# Recognition of an Acid-Edged Helical Groove on a Death-on-Curing Protein

An aspartate beside an oily groove is the most distinctive feature of this site. A binder must offer that acid a polar partner while covering the hydrophobic side chains next to it. The target is a death-on-curing protein from Bacteroidota, possibly one domain of it; the family is best known for the Doc toxin of a phage toxin–antitoxin system.

Target sequence: MILIEDILELHRLSIKFYGGAEGVRDSGLLESAIGRPFQTFGGNDLYATIFEKAAALGESLIVNHPFVDGNKRTGFLAMVALVESEGFRIIASQEEAYTFTIAISTGVKKVDEIVEWLRINSKA

Starting binder sequence: ERERERRERRRQWERAFFDIKPGGKEAYRFAREEAIRKGDKSLLFAVIVAAKMFFYKNIFKEVDF

Here is the predicted structure of the unmutated complex.
């Protein structure tokens, strides 16, 4: 389970190294984003696989914009790290990662399309 | 208690970034294997983030990213 403190540290360091304004813009949206992957309905996970959990987390961080800055960085890194923590490797170029992240932010890719991208670009 | 845990978490994350940047691929492999051996999911997450942040550095320099 991903802890809010881990996302906060990821974000802080991304701002430190690559710039932008620090801070959480909306703590409720941040808490919601981190909880989304682990939601259940009728005792069953809504997002069953690590790819679905990562997609839910990343979409919420990027689209709902809980931080002042660095929402795209934080969301993309969180997705990749979550997937890789389960033994996969994400194999995508910088340009492919950029295009993917922009597609999420503009609403072109939703959870299902994000899952597909993560699967296609992962190696076990 | 909470403040102490927060400081420990921050040190863990900063150490992951400090160790991986100068050590490259071998430092990453070592740190990753150590986190797995310890069963420390939070450390593993931090180590992976550090590696990916440096690998994807060019897109992270984009304004408004």

All structures and outcomes here are computed, and no experiment stands behind them.

The aspartate is target D6. Around it lie I2, I7, L10, A78, A81 and L82. Further along come L13, F17, Y18, F76 and L77, then an end formed by K72, R73, Q94, A97, Y98 and T101. Charged E9, R12 and E84 line the edges.

The binder is a 65-residue minibinder of three helices. In the starting model, helix 1 brought R9, R10, W13, E14 and F17 to the target. Helix 3 supplied most of the rest, including S42, F45, I48, K52, M53, Y56, I59 and F60, and the chain ended in a short loop at F65. Each variant below was built on the baseline, the best design so far, and replaced it only if predicted to be better.

## V49->F/I59->F/F65->Y

This variant enlarged two helix 3 side chains and added a hydroxyl to the last residue. Predicted affinity decreased sharply, and the baseline stayed. F49 still touched target L10, as V49 had. F59 kept A97 and Y98 and reached F76 and T101. The last residue changed most: F65 had rested on K72, R73, Y98 and T101, with backbone hydrogen bonds to K72 and R73, whereas Y65 moved to G19, G20 and R73 and lost those bonds. That lost anchor may explain the drop, though three mutations came together.

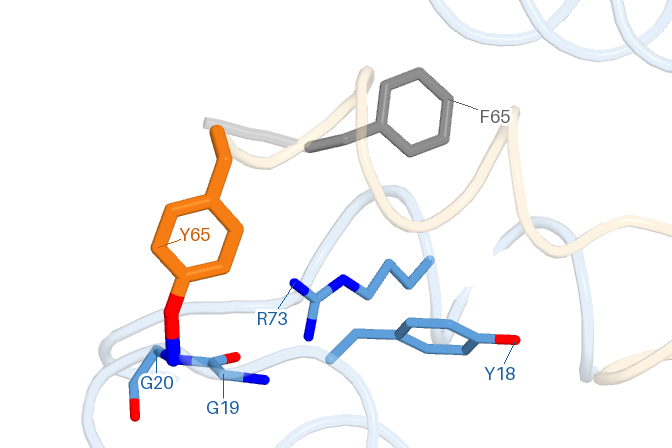
Close-up of F65->Y near target Y18, G19, G20 and R73, with the old side chain gray, the new one orange, the target blue, and the old binder laid onto the new pose. In every panel, a dashed line is a polar contact in that particular model; some don't hold up in repeat predictions, and the text doesn't count them.

## K41->N/F45->E/M53->Y

Here three helix 3 positions changed, one of them from aromatic to acidic. The variant was much less likely to bind, by the model, and was not carried forward. In the baseline, K41 formed a salt bridge with target E86, F45 filled the groove among I2, D6, I7, L10, A78, A81 and L82, and M53 lay against L13, S14, Y18 and L77. The model gave no reliable placement for the new complex, so its contacts cannot be compared. A negative charge in a hydrophobic groove beside D6 is a likely contributor.

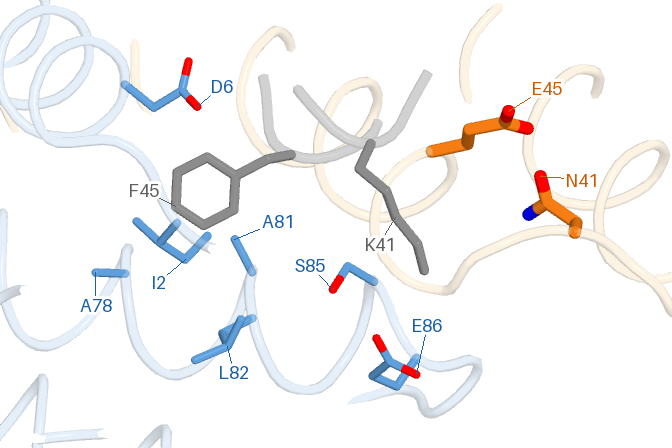
Close-up of F45->E and K41->N near target I2, D6, A78, A81, L82, S85 and E86, with the variant laid onto the earlier design's pose.

## V49->L/Y56->F

Both mutations were in helix 3, one adding a little bulk and the other removing a hydroxyl. Predicted affinity decreased, leaving the baseline in place. L49 kept target L10 and added L77 and A81. F56 still covered F76, Q94 and A97, but lost the hydrogen bond that the Y56 side chain had made to the backbone of A92. Elsewhere, W13 lost its hydrogen bond to D6. Losing polar contacts without replacement may have outweighed the added hydrophobic ones.

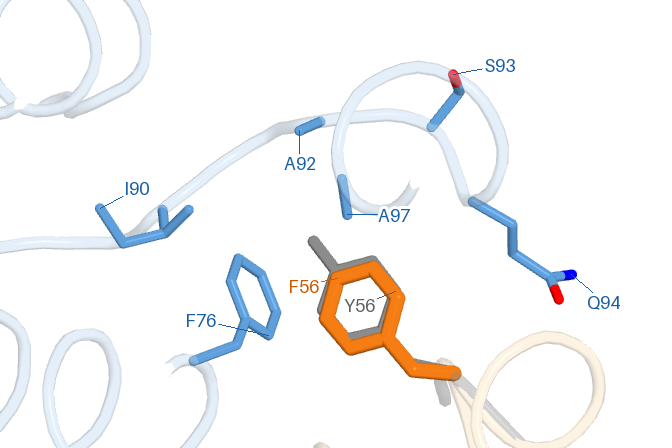
Close-up of Y56->F near target F76, I90, A92, S93, Q94 and A97.

## W13->F/F60->P

One mutation replaced a helix 1 tryptophan with phenylalanine, and the other put a proline near the end of helix 3. The pair was predicted to diminish binding, and the baseline was kept. F13 still lay on target D6, E9, L10 and L13, but without the hydrogen bond to D6. P60 gave up Y18, R73, F76 and L77 for Y98 and I102, and its backbone hydrogen bond to R73 was gone. Proline lacks a backbone N–H and tends to disrupt helices, which may have contributed.

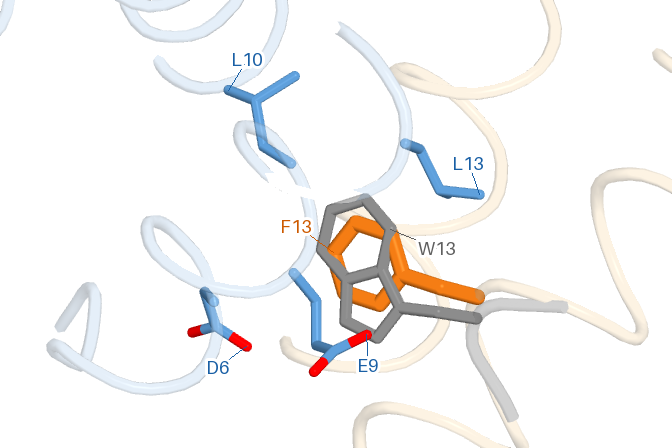
Close-up of W13->F near target D6, E9, L10 and L13.

## E14->R/E62->R

Two acidic residues became basic, one in helix 1 and one in the C-terminal loop. Predicted affinity was essentially unchanged, so the baseline stayed. R14 lost the salt bridge that E14 had made with target R12 and placed like charges together. R62, by contrast, packed against Y98 and hydrogen-bonded to it, where E62 had made only slight contact. The loss and the gain may have offset each other.

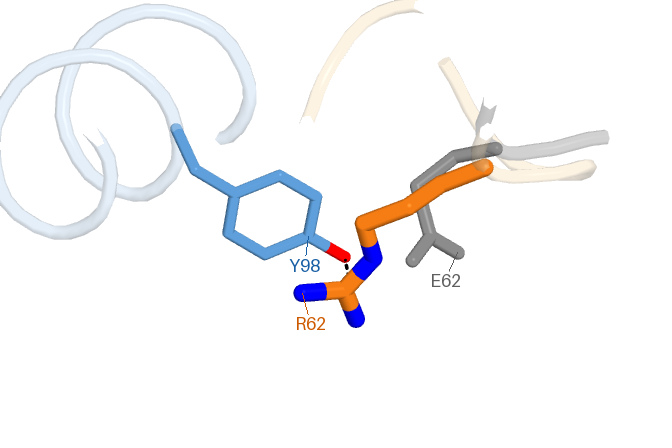
Close-up of E62->R near target Y98.

## F17->I/E62->D

This variant trimmed an aromatic residue in helix 1 and shortened an acid in the loop. The model saw no real difference in binding, and the baseline was retained. I17 kept its contact with target F17 but lost the one with L13. D62 made only slight contact with R73 and Y98, much as E62 had with Y98. Isoleucine is still hydrophobic, which may be why the smaller side chain was tolerated.

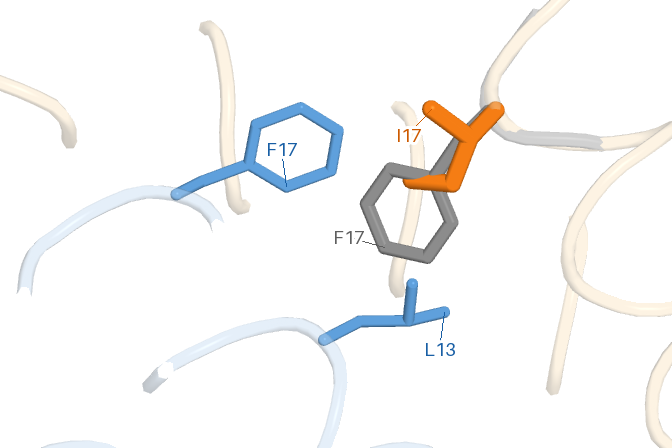
Close-up of F17->I near target L13 and F17.

## W13->K/M53->W

A helix 1 tryptophan became lysine while a helix 3 methionine became tryptophan. Predicted affinity fell steeply, and the baseline was unchanged. K13 kept only a slight touch on target D6, losing the hydrogen bond and the contacts with E9, L10 and L13. W53 stayed on S14 and Y18 but no longer reached L13 or L77. A flexible charged chain is a poor replacement for a broad aromatic one over leucines, though the bulk at position 53 may have mattered too.

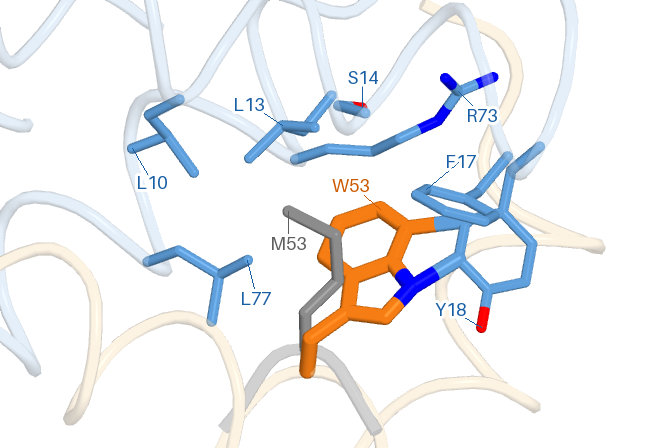
Close-up of M53->W near target L10, L13, S14, F17, Y18, R73 and L77.

## E14->M/F60->L

Here a helix 1 acid became methionine and a helix 3 phenylalanine became leucine. Predicted binding held level, and the baseline remained. M14 lost the salt bridge with target R12 and only grazed R12, L13 and K16. L60 kept Y18, R73 and L77, while losing F76 and the backbone hydrogen bond to R73. Leucine's hydrophobic character may have preserved enough of the contact.

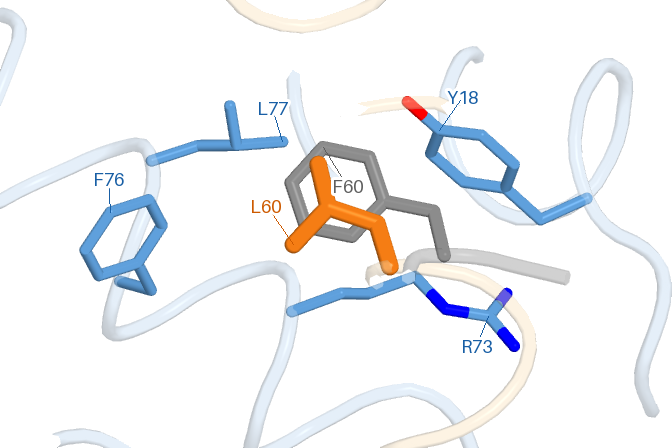
Close-up of F60->L near target Y18, R73, F76 and L77.

## S42->F/K52->Q/F60->M

Three helix 3 residues changed together. The variant was less likely to bind, by the model, and was set aside. F42 lost the hydrogen bond from S42 to target D6 and made only slight contact with M1 and D6. Q52 stayed on V80 but exchanged its salt bridge with E84 for a hydrogen bond. M60 kept Y18, R73 and L77, while F45 lost I7, A78 and L82. Phenylalanine cannot supply the side-chain hydrogen bond that serine gave D6, a plausible part of the loss.

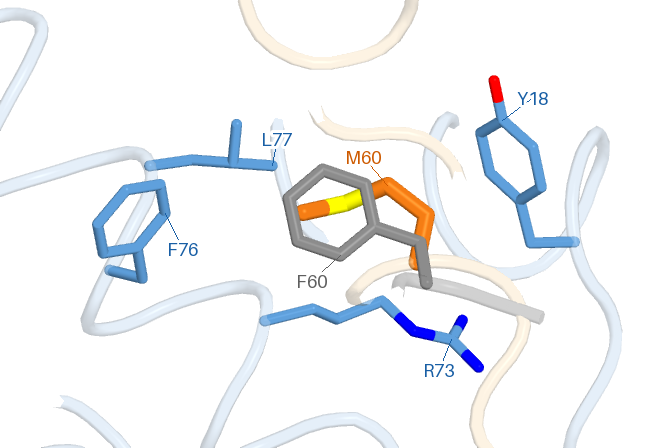
Close-up of F60->M near target Y18, R73, F76 and L77.

## I48->N/K57->M

In helix 3, a hydrophobic residue became polar and a charged one became hydrophobic. Predicted affinity dropped sharply, and the baseline stood. I48 had rested on target A81, E84 and S85; N48 held no steady contact. M57 kept Y18 and added R73. W13 also lost L13, and S42 lost its hydrogen bond to D6. The lost hydrophobic contact at position 48 is the likelier cause, since position 57 gained contact.

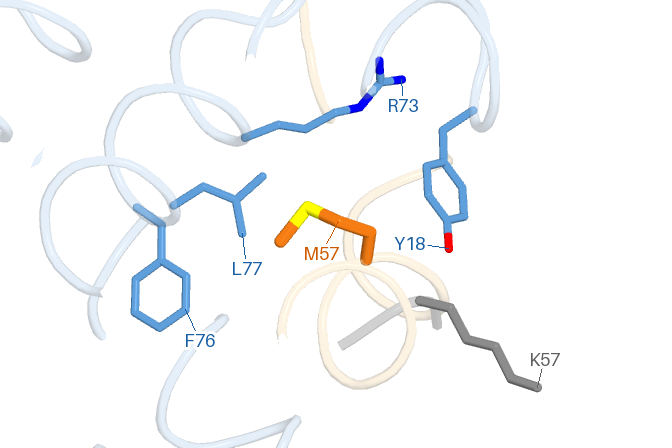
Close-up of K57->M near target Y18, R73, F76 and L77.

## E14->D/V63->T

This variant shortened the helix 1 acid and put a threonine in the C-terminal loop. Predicted affinity increased, and the variant became the new baseline. D14 kept the salt bridge with target R12, though it also sat near the like charge of E9. Position 63 had no steady contact before or after. Nearby, K61 now lay against Y18 and E62 against Y98. These modest changes do not clearly explain the gain, and the two mutations were not separated.

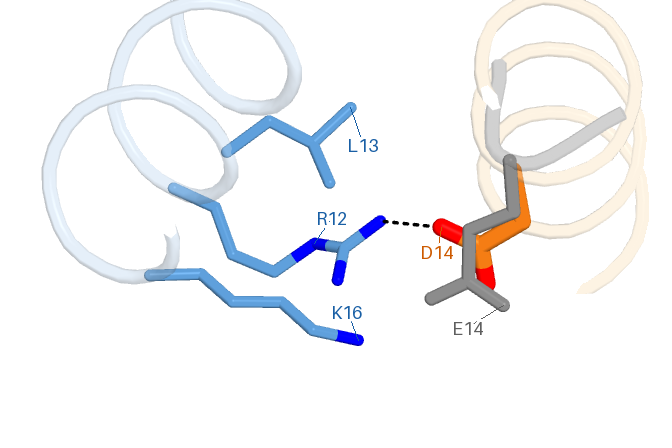
Close-up of E14->D near target R12, L13 and K16.

## W13->F/D14->E/F55->Y

Applied to the new baseline, this variant restored glutamate at position 14 and altered two aromatic residues. It was predicted to diminish binding, so D14 and the rest of the baseline stayed. E14 formed salt bridges with target R12 and K16, one more than D14. Y55 kept the backbone hydrogen bond to Q94. F13 held its hydrophobic contacts but lost the hydrogen bond to D6, as did S42. Less polar pairing with D6 may account for the decline.

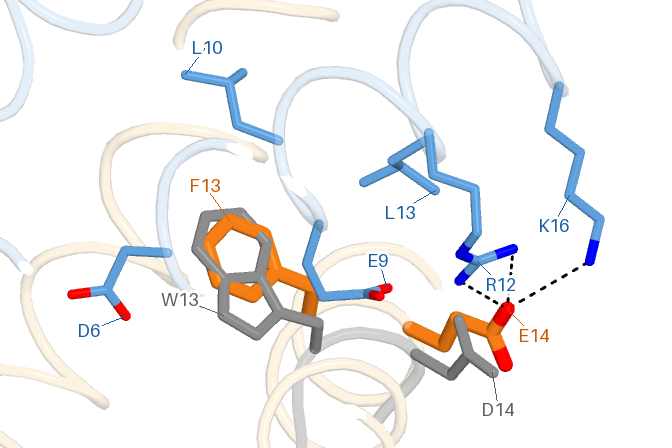
Close-up of W13->F and D14->E near target D6, E9, L10, R12, L13 and K16.

## Y56->H/F60->V

Two aromatic positions in helix 3 received smaller side chains. Predicted affinity decreased, and the baseline was not replaced. H56 had no steady contact, whereas Y56 had covered target F76, Q94 and A97 and hydrogen-bonded to the backbone of A92. V60 kept Y18, R73 and L77 but lost F76. Histidine's smaller, more polar ring probably suited this patch less well than tyrosine.

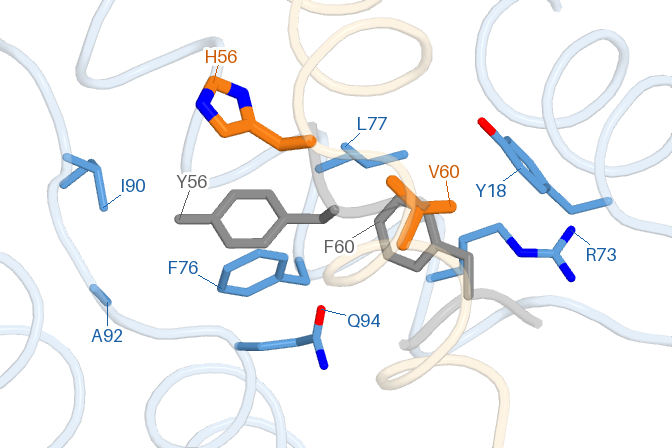
Close-up of F60->V and Y56->H near target Y18, R73, F76, L77, I90, A92 and Q94.

## D40->N/K52->R/E62->K

One acid lost its charge, another became basic, and a helix 3 lysine became arginine. The combination was predicted to boost binding and became the new baseline. R52 kept target V80 and the salt bridge with E84, and added a side-chain hydrogen bond to the backbone of I90. K62 still lay against Y98, D64 now hydrogen-bonded to Y98, and N40 had no steady contact. Arginine can form several hydrogen bonds at once, which may have helped, but the mutations were tested only together.

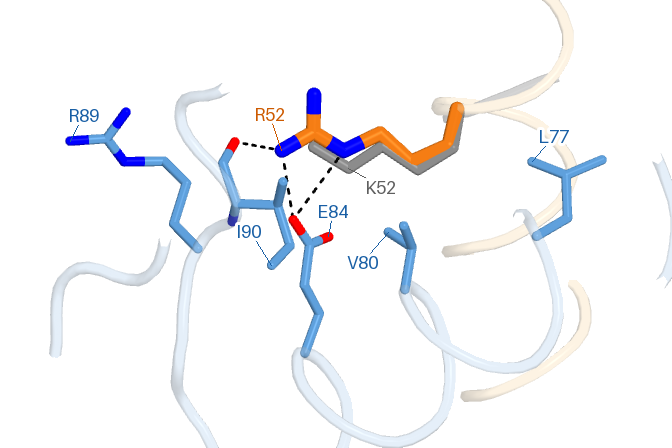
Close-up of K52->R near target L77, V80, E84, R89 and I90.

## R10->E/L44->K/D64->Y

This variant reversed a helix 1 charge, added a lysine to helix 3 and placed an aromatic residue in the loop. Predicted affinity decreased, and the baseline held. E10 lost target E9 and paired with R12 instead. K44 kept S85 and gained a hydrogen bond to its backbone. Y64 still touched Y98 but no longer hydrogen-bonded to it. W13 lost its bond to D6, and F45 lost I7 and L10. With gains and losses mixed, the contacts do not single out a cause.

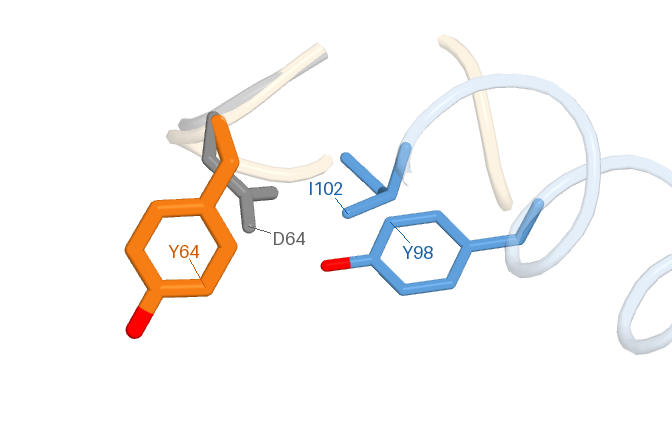
Close-up of D64->Y near target Y98 and I102.

## F17->I/S42->R/F65->Y

Changes in helix 1, helix 3 and the final residue were combined. The variant was less likely to bind, by the model, and the baseline remained. I17 kept target L13 and F17. R42 replaced a hydrogen bond to D6 with a salt bridge and touched L3, yet W13 lost its own bond to D6. Y65 left K72, R73, Y98 and T101 for D69. Tyrosine's added polarity may suit the F65 site poorly, though the other mutations could also have contributed.

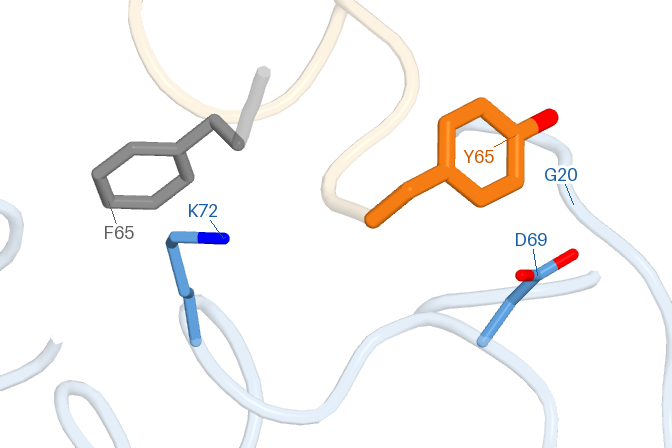
Close-up of F65->Y near target G20, D69 and K72, with the old binder laid onto the new pose.

## R10->L/R32->Y/F45->L

Two arginines and a groove-filling phenylalanine were replaced. Predicted affinity decreased, and the baseline was kept. L10 remained on target R12 but lost E9 and its salt bridge. Y32, in helix 2, preserved the side-chain hydrogen bond to the backbone of E84. L45 held I2, D6 and A81 but lost I7, L10 and A78. Leucine is smaller than phenylalanine and probably filled the groove less completely.

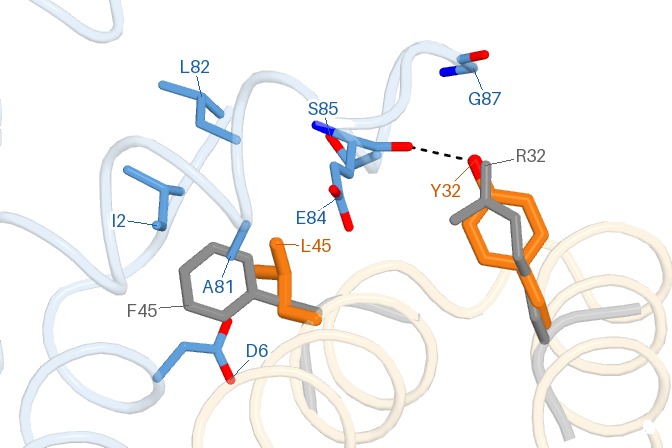
Close-up of F45->L and R32->Y near target I2, D6, A81, L82, E84, S85 and G87.

## W13->F/F17->Y

Two aromatic residues in helix 1 were exchanged for other aromatics. The pair was predicted to diminish binding, and the baseline stayed. F13 kept target D6, E9 and L13 but lost L10 and the hydrogen bond to D6. Y17 kept F17 and lost L13. F45 also lost I7 and A78. The missing polar contact with D6 again offers a plausible, though not isolated, reason.

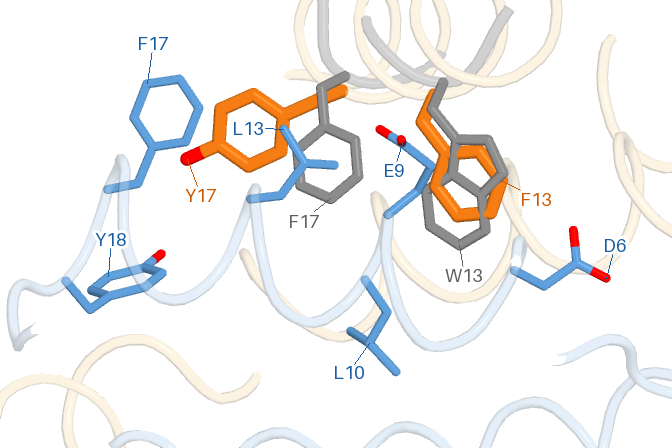
Close-up of W13->F and F17->Y near target D6, E9, L10, L13, F17 and Y18.

## W13->F/L43->A

The helix 1 tryptophan became phenylalanine, and a helix 3 leucine became alanine. Predicted affinity decreased, so the baseline was retained. F13 again lost target L10 and the hydrogen bond to D6. Position 43 had no steady contact before or after, which makes W13->F the likelier interface cause. Still, L43->A may have affected the binder's own packing.

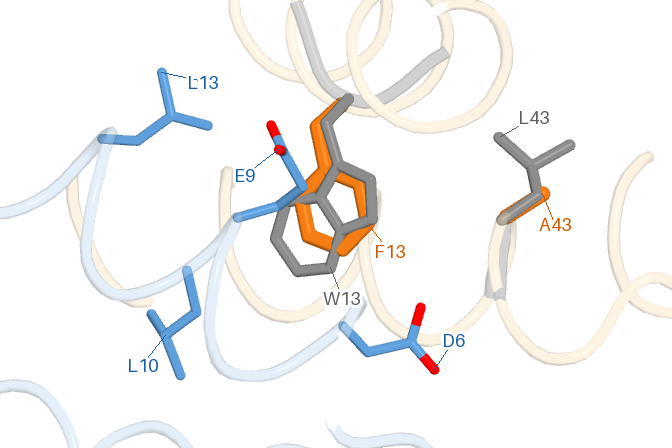
Close-up of W13->F and L43->A near target D6, E9, L10 and L13.

## The best design

The best design overall was the baseline set by D40->N/K52->R/E62->K, which also carried E14->D/V63->T. Its predicted affinity was better than the starting design's, and its interface was modelled with confidence.

Final binder sequence: ERERERRERRRQWDRAFFDIKPGGKEAYRFAREEAIRKGNKSLLFAVIVAARMFFYKNIFKKTDF

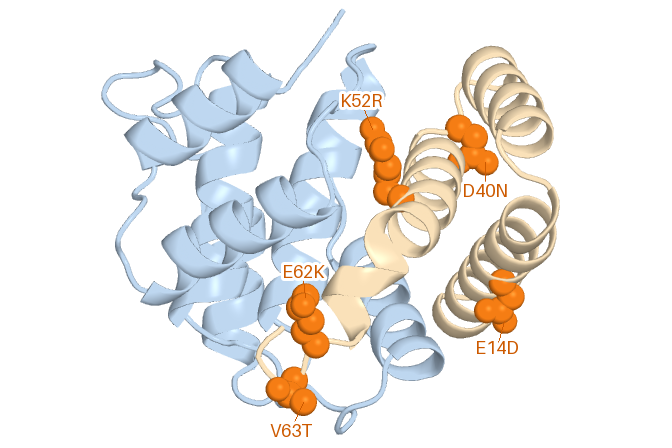
The whole final complex, with the target pale blue, the binder pale orange, and the side chains that differ from the start as orange spheres.

## What this target wants from a binder

The predictions favor a tryptophan at binder position 13, able to cover target L10 and L13 while hydrogen-bonding to D6. Every variant with phenylalanine or lysine there was predicted to be worse, though always alongside another mutation. They also favor a small polar serine at position 42, beside the same acid.

In the groove, they favor a large aromatic at 45 and a hydrophobic residue at 48. Position 53 favored methionine over bulkier aromatics, and position 49 fared best as valine. Tyrosine at 56 suited a patch that wants both aromatic cover and a hydrogen bond to the backbone of A92. At the far end, F65 outperformed tyrosine in both combinations that tested it. Position 60 seemed to tolerate leucine, while methionine, valine and proline appeared only in weaker combinations. Position 17 was similarly forgiving of isoleucine in one of two tests.

At the charged edges, the predictions favor arginine at 10 near E9 and at 52 near E84 and the I90 backbone. Aspartate at 14 and lysine at 62 belonged to improved combinations, but their separate effects remain unknown. The salt bridge to R12 does not look decisive, since two variants without it held level.

The pattern to avoid is an acid or other polar group in the hydrophobic groove, lost polar contact with D6, and extra bulk where the helices already fit closely.